Student: The target is general transcription factor IIF subunit 2 from a flatworm, possibly just one domain: MRREREDVLQDLFKAFERHQYYTFKDLVNLTKQPANYLQEILKEIGVFNSRPPHQNMWELKPEYRHYKEASKD

The starting antibody Fv is: VH: EVQLVESGGGLVQPKGSLKLSCAASGFFFSLYAYNWVRQAPGKGLEWVARIDKDNGKYVTYYADSVKDRFTISRDDSQSMLYLQMNNLKTEDTAMYYCVRGWGYYWGQGTSVTVSS VL: DIQMTQSPASLSASVGETVTITCRASGNAGGRVAWFQQKQGKSPQLLVYNANTLKDGVPSRFSGSGSGTQYSLKINSLQPEDFGSYYCQHRDDTSATFGGGTKLEIK

Folding the sequences together gives this model.
Amino acid sequence: MRREREDVLQDLFKAFERHQYYTFKDLVNLTKQPANYLQEILKEIGVFNSRPPHQNMWELKPEYRHYKEASKD
Amino acid sequence: EVQLVESGGGLVQPKGSLKLSCAASGFFFSLYAYNWVRQAPGKGLEWVARIDKDNGKYVTYYADSVKDRFTISRDDSQSMLYLQMNNLKTEDTAMYYCVRGWGYYWGQGTSVTVSS
Amino acid sequence: DIQMTQSPASLSASVGETVTITCRASGNAGGRVAWFQQKQGKSPQLLVYNANTLKDGVPSRFSGSGSGTQYSLKINSLQPEDFGSYYCQHRDDTSATFGGGTKLEIK
Repeated sequence: MRREREDVLQDLFKAFERHQYYTFKDLVNLTKQPANYLQEILKEIGVFNSRPPHQNMWELKPEYRHYKEASKD
Repeated sequence: EVQLVESGGGLVQPKGSLKLSCAASGFFFSLYAYNWVRQAPGKGLEWVARIDKDNGKYVTYYADSVKDRFTISRDDSQSMLYLQMNNLKTEDTAMYYCVRGWGYYWGQGTSVTVSS
Repeated sequence: DIQMTQSPASLSASVGETVTITCRASGNAGGRVAWFQQKQGKSPQLLVYNANTLKDGVPSRFSGSGSGTQYSLKINSLQPEDFGSYYCQHRDDTSATFGGGTKLEIK
């Protein structure tokens, strides 16, 4: 079952705050989402590394690193 | 600060048309799905239309009451959501809200009155 | 289409009281239920989503619960700013339906 896009994005941004690089399997395990749905989202927010040193790992595109929505405190 | 600002409402005669706009700021517009939700005067909330992404393409859904009369669309490059409303009826009279996702953020609304 | 029957339609309570608003779904909603607050003259605001997840910034005196066909929003220790209208919502992947609303008024 697909989770709401909003919820999946929140989980992914939180995950990338902890580590810069994740394998696709790690991200499937973290989000528990169908592979095709997760890959669609990752293509939008991330870059897939096809070469060393982080081969076969995803990272956020530069524009989304440290992304936080403005909120009132 | 996340903002959604609707515009384009007004008074229109039955069978007329209006196009509503929603300007978004404070977040990456292209990442999310969007909905229009309306509220008739003194009444509750009614979902109207949704635009989402599936496999890199936009997909749209409509409440039965507006199907074939309303068209939801978006322009990710300008961070804009739209609702084209055709063949308007008196029962379409409502405040129309731009909504990110299923209600995570709401605009302030734009009023549409359909009256002779 | 899952219909949401919300009760009560109106409720009077005093500051400091605890109130509960309920929604009954016409079929299994699968926990895809949200709760919204709408103050007079304002747009709705999300309180709770996925039945029991509190939106960031919403006071902890709000809580959601339920599964299957029965869902509730609980407000502990009512504050003056909590008076207004409340709506439940069920959604699937494509559409949503709202409950009829509950008007919460000062006693």

Where do they meet?

Tutor: The site spans the target's charged N-terminal stretch, Arg2 to Asp7, and a helical surface bearing Leu9, Phe13, Glu44, Ile45 and Tyr64. Numbering is sequential along each chain. Every structure and binding outcome here is computed, with nothing measured.

Student: Which binds more strongly, the start or a variant with serine in place of heavy-chain Gly101?

Tutor: Neither; they are predicted to be about equivalent. Serine adds a hydrogen bond to target Glu6, which glycine only grazes, but the start remains the working design.

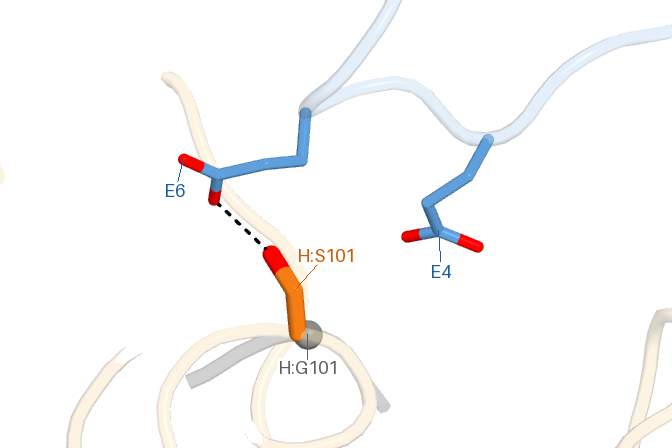
Serine (orange) in place of heavy-chain Gly101 (gray), with target Glu4 and Glu6 (blue). Only one of the repeated predictions is pictured each time, with dashes for its possible hydrogen bonds; a bond that most other predictions lack is treated as absent in the text.

Student: Any benefit from that serine plus methionine in place of heavy-chain Trp102?

Tutor: Yes, a predicted benefit, and both enter the working design. Serine contacts target Glu4 and Glu6, while methionine gives up most of tryptophan's contact with Glu4. Heavy-chain Lys53 gains a backbone hydrogen bond to target Arg5, so perhaps shedding bulk lets the loops settle.

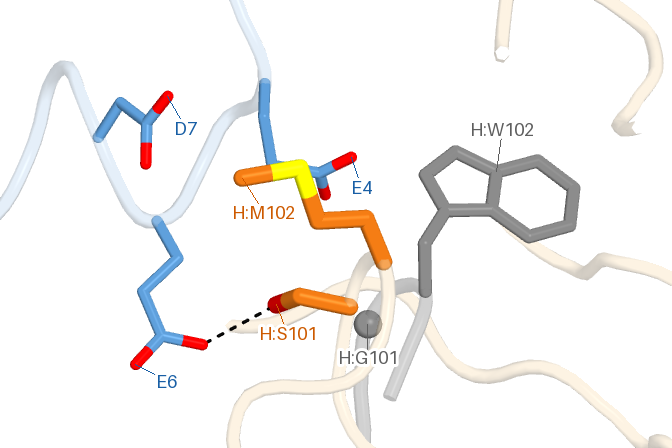
Serine and methionine in place of heavy-chain Gly101 and Trp102, with target Glu4, Glu6 and Asp7.

Student: Do phenylalanine in place of heavy-chain Tyr32 and arginine in place of heavy-chain Tyr104 tighten the hold?

Tutor: Seemingly not; the modelled grip loosens. Arginine forms salt bridges with target Glu6 and Asp7, but phenylalanine lacks the hydroxyl for bonding to target Tyr67 and Glu69. Neither change can be blamed alone.

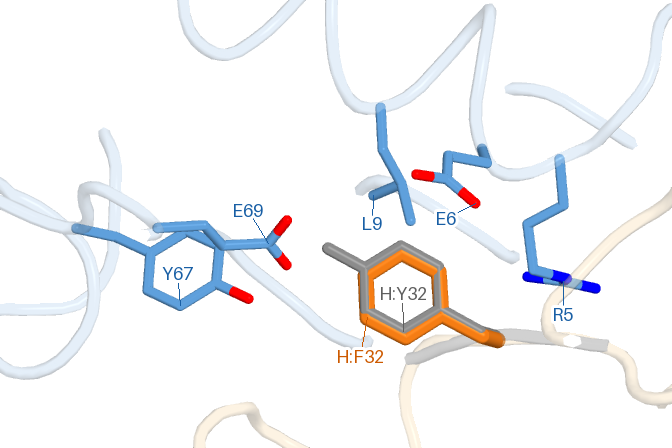
Phenylalanine in place of heavy-chain Tyr32, with target Glu6, Leu9, Tyr67 and Glu69.

Student: Do tryptophan in place of heavy-chain Phe28 and proline in place of light-chain Asp93 raise, lower or preserve binding?

Tutor: They preserve predicted binding, and neither is kept. Tryptophan still lies against target Tyr64 and Tyr67, reaching Glu63 but losing a backbone hydrogen bond. Proline touches target Met1 instead of Arg2.

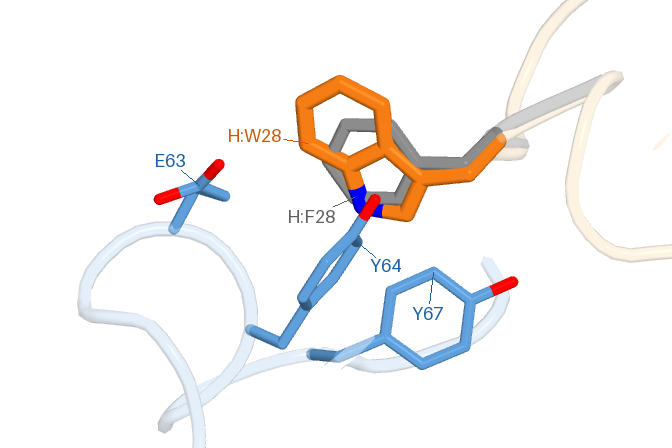
Tryptophan in place of heavy-chain Phe28, with target Glu63, Tyr64 and Tyr67.

Student: How does asparagine in place of heavy-chain Ser101, with glycine in place of light-chain Asp93, rank?

Tutor: The working design is predicted to bind far more strongly. The old residues touch target Arg2, Glu4 and Glu6, but the variant cannot be placed reliably, so contacts offer no explanation.

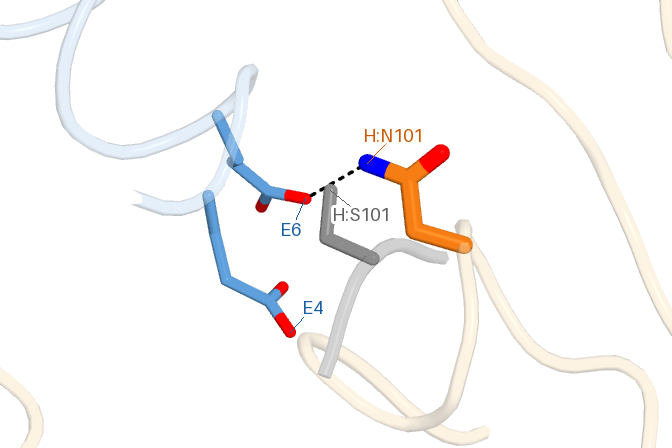
Asparagine in place of heavy-chain Ser101, with target Glu4 and Glu6.

Student: Any benefit from phenylalanine in place of heavy-chain Tyr32 with tyrosine in place of light-chain Asp93?

Tutor: Yes, a computed benefit, and both are kept. Phenylalanine again loses hydrogen bonds while staying against target Glu6 and Leu9. The new tyrosine meets target Arg2, as aspartate does, perhaps offering arginine a broader surface. The credit belongs to the pair.

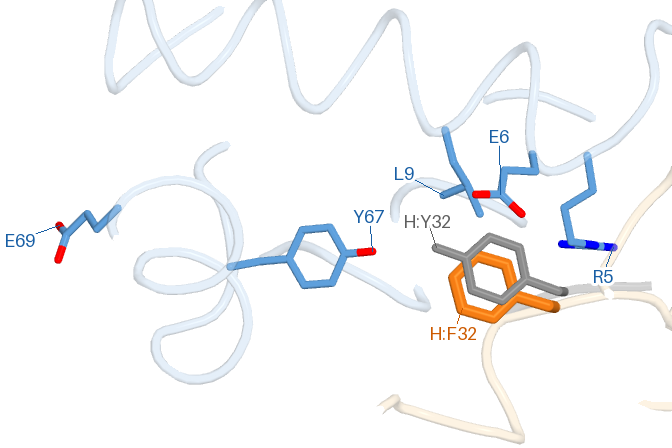
Phenylalanine in place of heavy-chain Tyr32, with target Glu6, Leu9, Tyr67 and Glu69.

Student: Does the variant with aspartate in place of light-chain Arg32 hold on more tightly?

Tutor: Seemingly yes, by prediction, and it becomes the working design. Arginine lies against target Met1 and Arg3, whereas aspartate forms a salt bridge with Arg3. Turning like charges into opposite ones probably explains the gain.

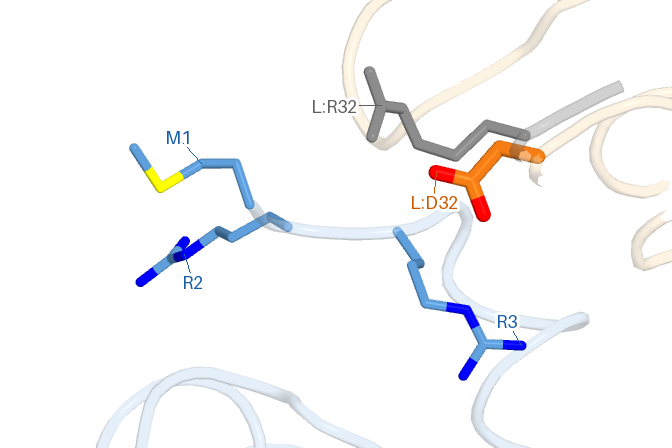
Aspartate in place of light-chain Arg32, with target Met1, Arg2 and Arg3.

Student: What do tryptophan in place of heavy-chain Leu31 and arginine in place of heavy-chain Tyr104 do to binding?

Tutor: They lower predicted binding sharply. Tryptophan trades target Leu9 for Phe13 and Tyr67, and arginine trades a hydrogen bond to target Asp7 for a salt bridge with Glu6. Hydrogen bonds to target Asp11 and Glu40 also vanish, suggesting a wider disturbance.

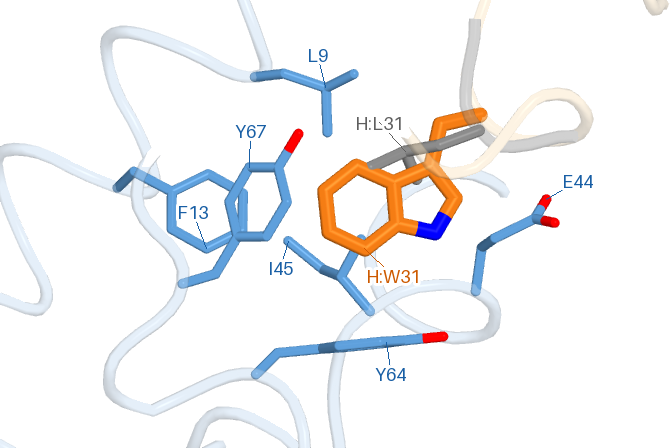
Tryptophan in place of heavy-chain Leu31, with target Leu9, Phe13 and Tyr67.

Student: How does that same arginine rank when paired with serine in place of light-chain Asp92?

Tutor: The working design is expected to bind more strongly. Arginine makes the same trade. Asp92 only brushes target Arg2, Arg3 and Glu4, yet the variant loses the bridge from light-chain Asp32 to Arg3, so Asp92 may help indirectly.

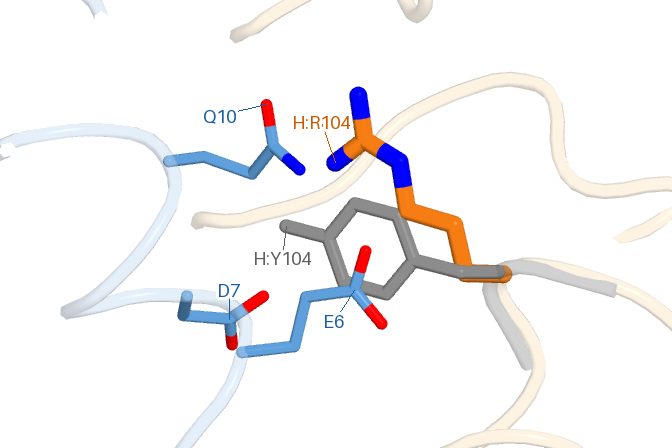
Arginine in place of heavy-chain Tyr104, with target Glu6, Asp7 and Gln10.

Student: Any benefit from aspartate in place of heavy-chain Ser101 and arginine in place of light-chain Tyr49?

Tutor: None; the pair is a large predicted liability. Aspartate puts negative charge beside target Glu4 and Glu6, which probably repel it. Arginine, in the framework, bridges to target Asp7 but gives up tyrosine's contacts with target Gln10 and Lys14.

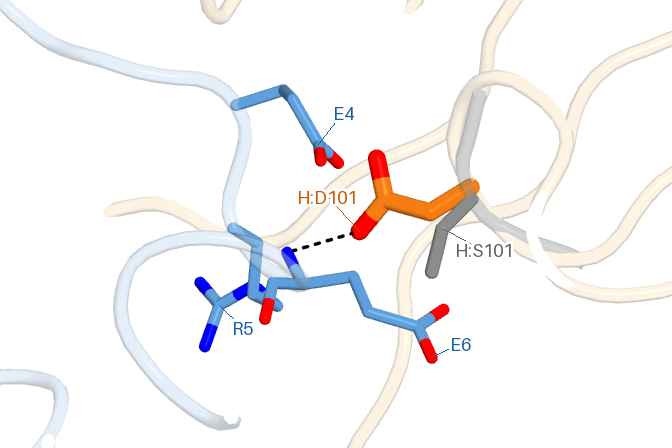
Aspartate in place of heavy-chain Ser101, with target Glu4, Arg5 and Glu6.

Student: Does tryptophan in place of heavy-chain Leu31, alone, tighten the hold?

Tutor: Seemingly not; the computed grip loosens. Contact again moves from target Leu9 to Phe13 and Tyr67, and light-chain Asn50 loses its hydrogen bond to target Asp11. Leucine apparently fits this largely hydrophobic patch better than the bulky ring.

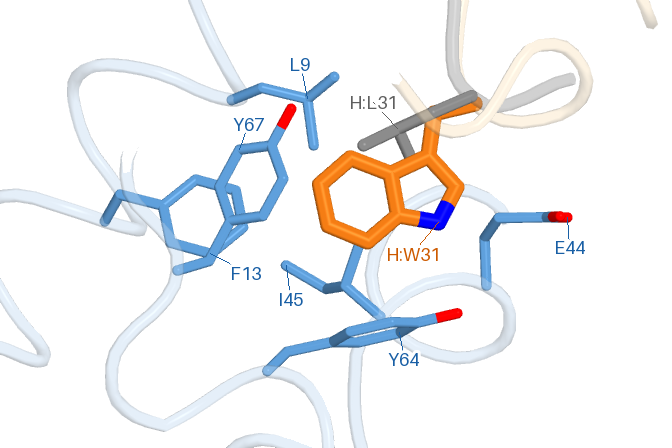
Tryptophan in place of heavy-chain Leu31, with target Leu9, Phe13 and Tyr67.

Student: Does that tryptophan plus proline in place of heavy-chain Phe28 raise, lower or preserve binding?

Tutor: It greatly lowers modelled binding. Tryptophan reaches target Leu9 this time, but proline keeps only Tyr64 of the target's two tyrosines. The antibody shifts, and heavy-chain Lys53 loses its salt bridge to target Glu44. Proline may be reshaping the loop.

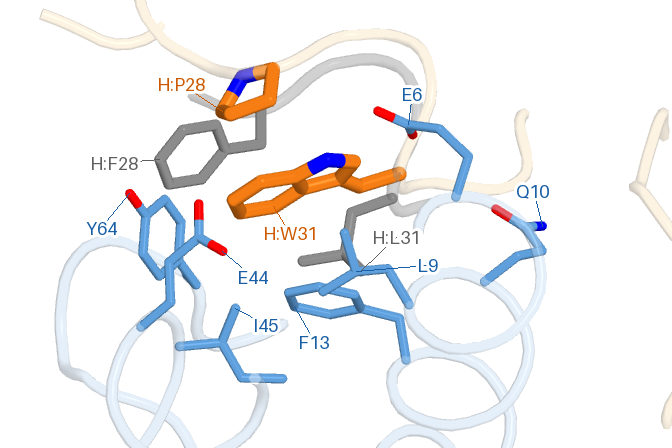
Proline and tryptophan in place of heavy-chain Phe28 and Leu31, with target Leu9, Glu44 and Tyr64, the old binder laid onto the new pose.

Student: How does arginine in place of heavy-chain Tyr104 rank by itself?

Tutor: The two look equivalent in prediction, so tyrosine stays. Both residues rest against target Glu6 and Gln10, and the new bridge to Glu6 may offset the lost bond to Asp7. The earlier losses involving this arginine therefore probably depend on its partner changes.

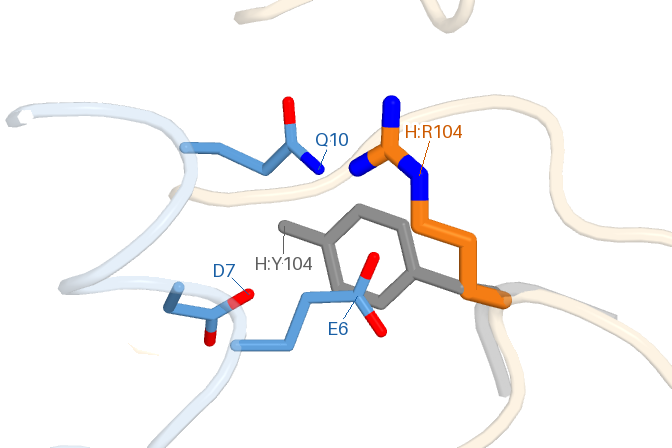
Arginine in place of heavy-chain Tyr104, with target Glu6, Asp7 and Gln10.

Student: Any benefit from restoring glycine in place of heavy-chain Ser101?

Tutor: No predicted benefit, no harm, and serine stays. Its hydrogen bond to target Glu6 seems dispensable, which points to heavy-chain Met102 as the source of their joint gain.

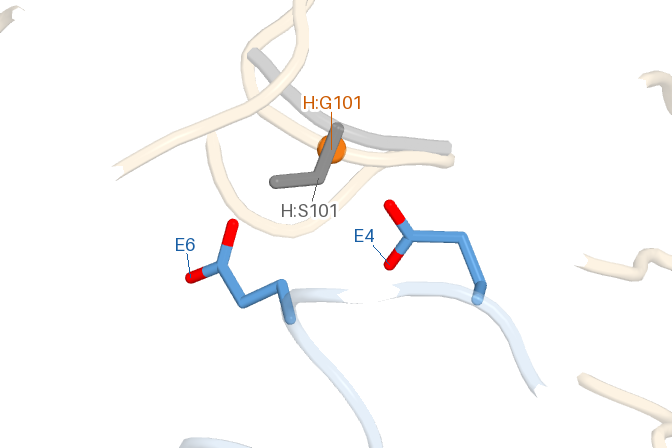
Glycine in place of heavy-chain Ser101, with target Glu4 and Glu6.

Student: Is the hold tighter with tryptophan in place of heavy-chain Leu31 and serine in place of light-chain Asp92?

Tutor: Seemingly not; it is predicted to loosen. Tryptophan misses target Leu9, serine makes no lasting contact, and salt bridges to target Arg3 and Glu44 disappear, although one to Arg2 forms.

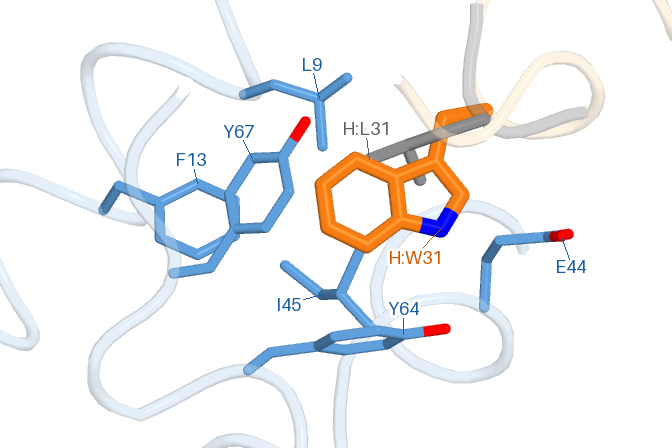
Tryptophan in place of heavy-chain Leu31, with target Leu9, Phe13 and Glu44.

Student: What happens to binding with tryptophan in place of heavy-chain Phe32 and phenylalanine in place of heavy-chain Tyr104?

Tutor: Computed binding falls. Tryptophan adds contact with target Tyr67, while phenylalanine cannot make tyrosine's hydrogen bond to target Asp7. The extra bulk, the missing hydroxyl or both could be responsible.

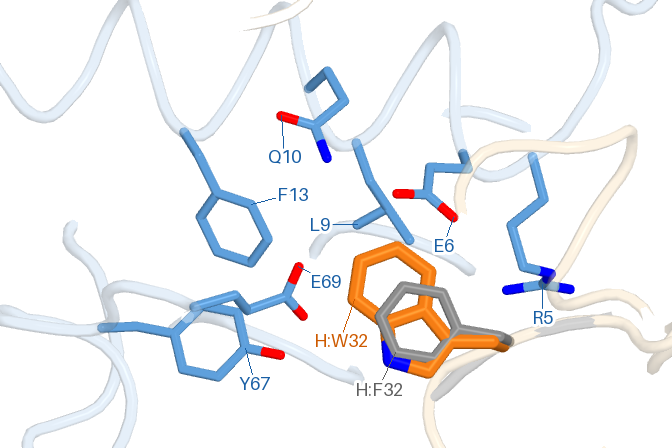
Tryptophan in place of heavy-chain Phe32, with target Glu6, Leu9 and Tyr67.

Student: How does valine in place of heavy-chain Phe32, with aspartate in place of light-chain Tyr49, rank?

Tutor: The working design is predicted to bind far more strongly. The replaced rings contact target Glu6, Leu9, Gln10 and Lys14, but the variant has no dependable modelled position, so the cause stays uncertain.

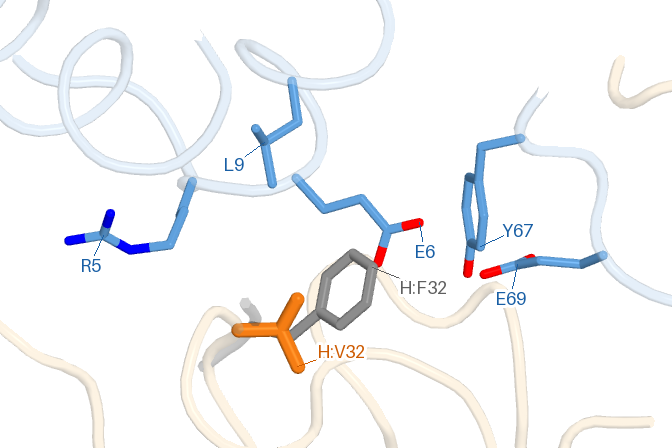
Valine in place of heavy-chain Phe32, with target Glu6 and Leu9, the variant laid onto the earlier design's pose.

Student: Which design comes out best?

Tutor: The working design with heavy-chain Phe32, Ser101 and Met102 and light-chain Asp32 and Tyr93. It is predicted to bind far better than the start, with a confidently modelled interface: VH: EVQLVESGGGLVQPKGSLKLSCAASGFFFSLFAYNWVRQAPGKGLEWVARIDKDNGKYVTYYADSVKDRFTISRDDSQSMLYLQMNNLKTEDTAMYYCVRSMGYYWGQGTSVTVSS VL: DIQMTQSPASLSASVGETVTITCRASGNAGGDVAWFQQKQGKSPQLLVYNANTLKDGVPSRFSGSGSGTQYSLKINSLQPEDFGSYYCQHRDYTSATFGGGTKLEIK

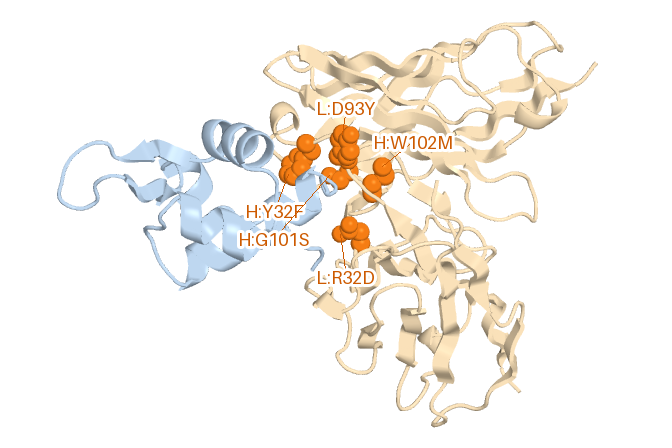
The final complex, with the target pale blue, the binder pale orange and side chains that differ from the start as orange spheres.

Student: What does this target want from a binder?

Tutor: The predictions favor matching its N-terminal charges locally, most clearly with acidic light-chain Asp32 facing target Arg3. Beside target Glu4 and Glu6, they favor small, neutral serine or glycine at heavy-chain 101 and methionine over tryptophan at 102. Heavy-chain 104 accepts tyrosine or arginine, both capable of polar bonds. Heavy-chain Arg50, Asp52, Lys53, Asp54 and Arg100 supply further salt bridges, though no variant tests them.

On the hydrophobic patch around target Leu9 and Tyr64, they favor leucine at heavy-chain 31 and an aromatic ring at 28. Heavy-chain Phe32 and light-chain Tyr93 are favored as a pair.

They argue against tryptophan at heavy-chain 31 and arginine at light-chain 32. Less certainly, since the changes come paired, they discourage aspartate or asparagine at heavy-chain 101, proline at heavy-chain 28, valine or tryptophan at heavy-chain 32, and giving up light-chain Tyr49 or Asp92.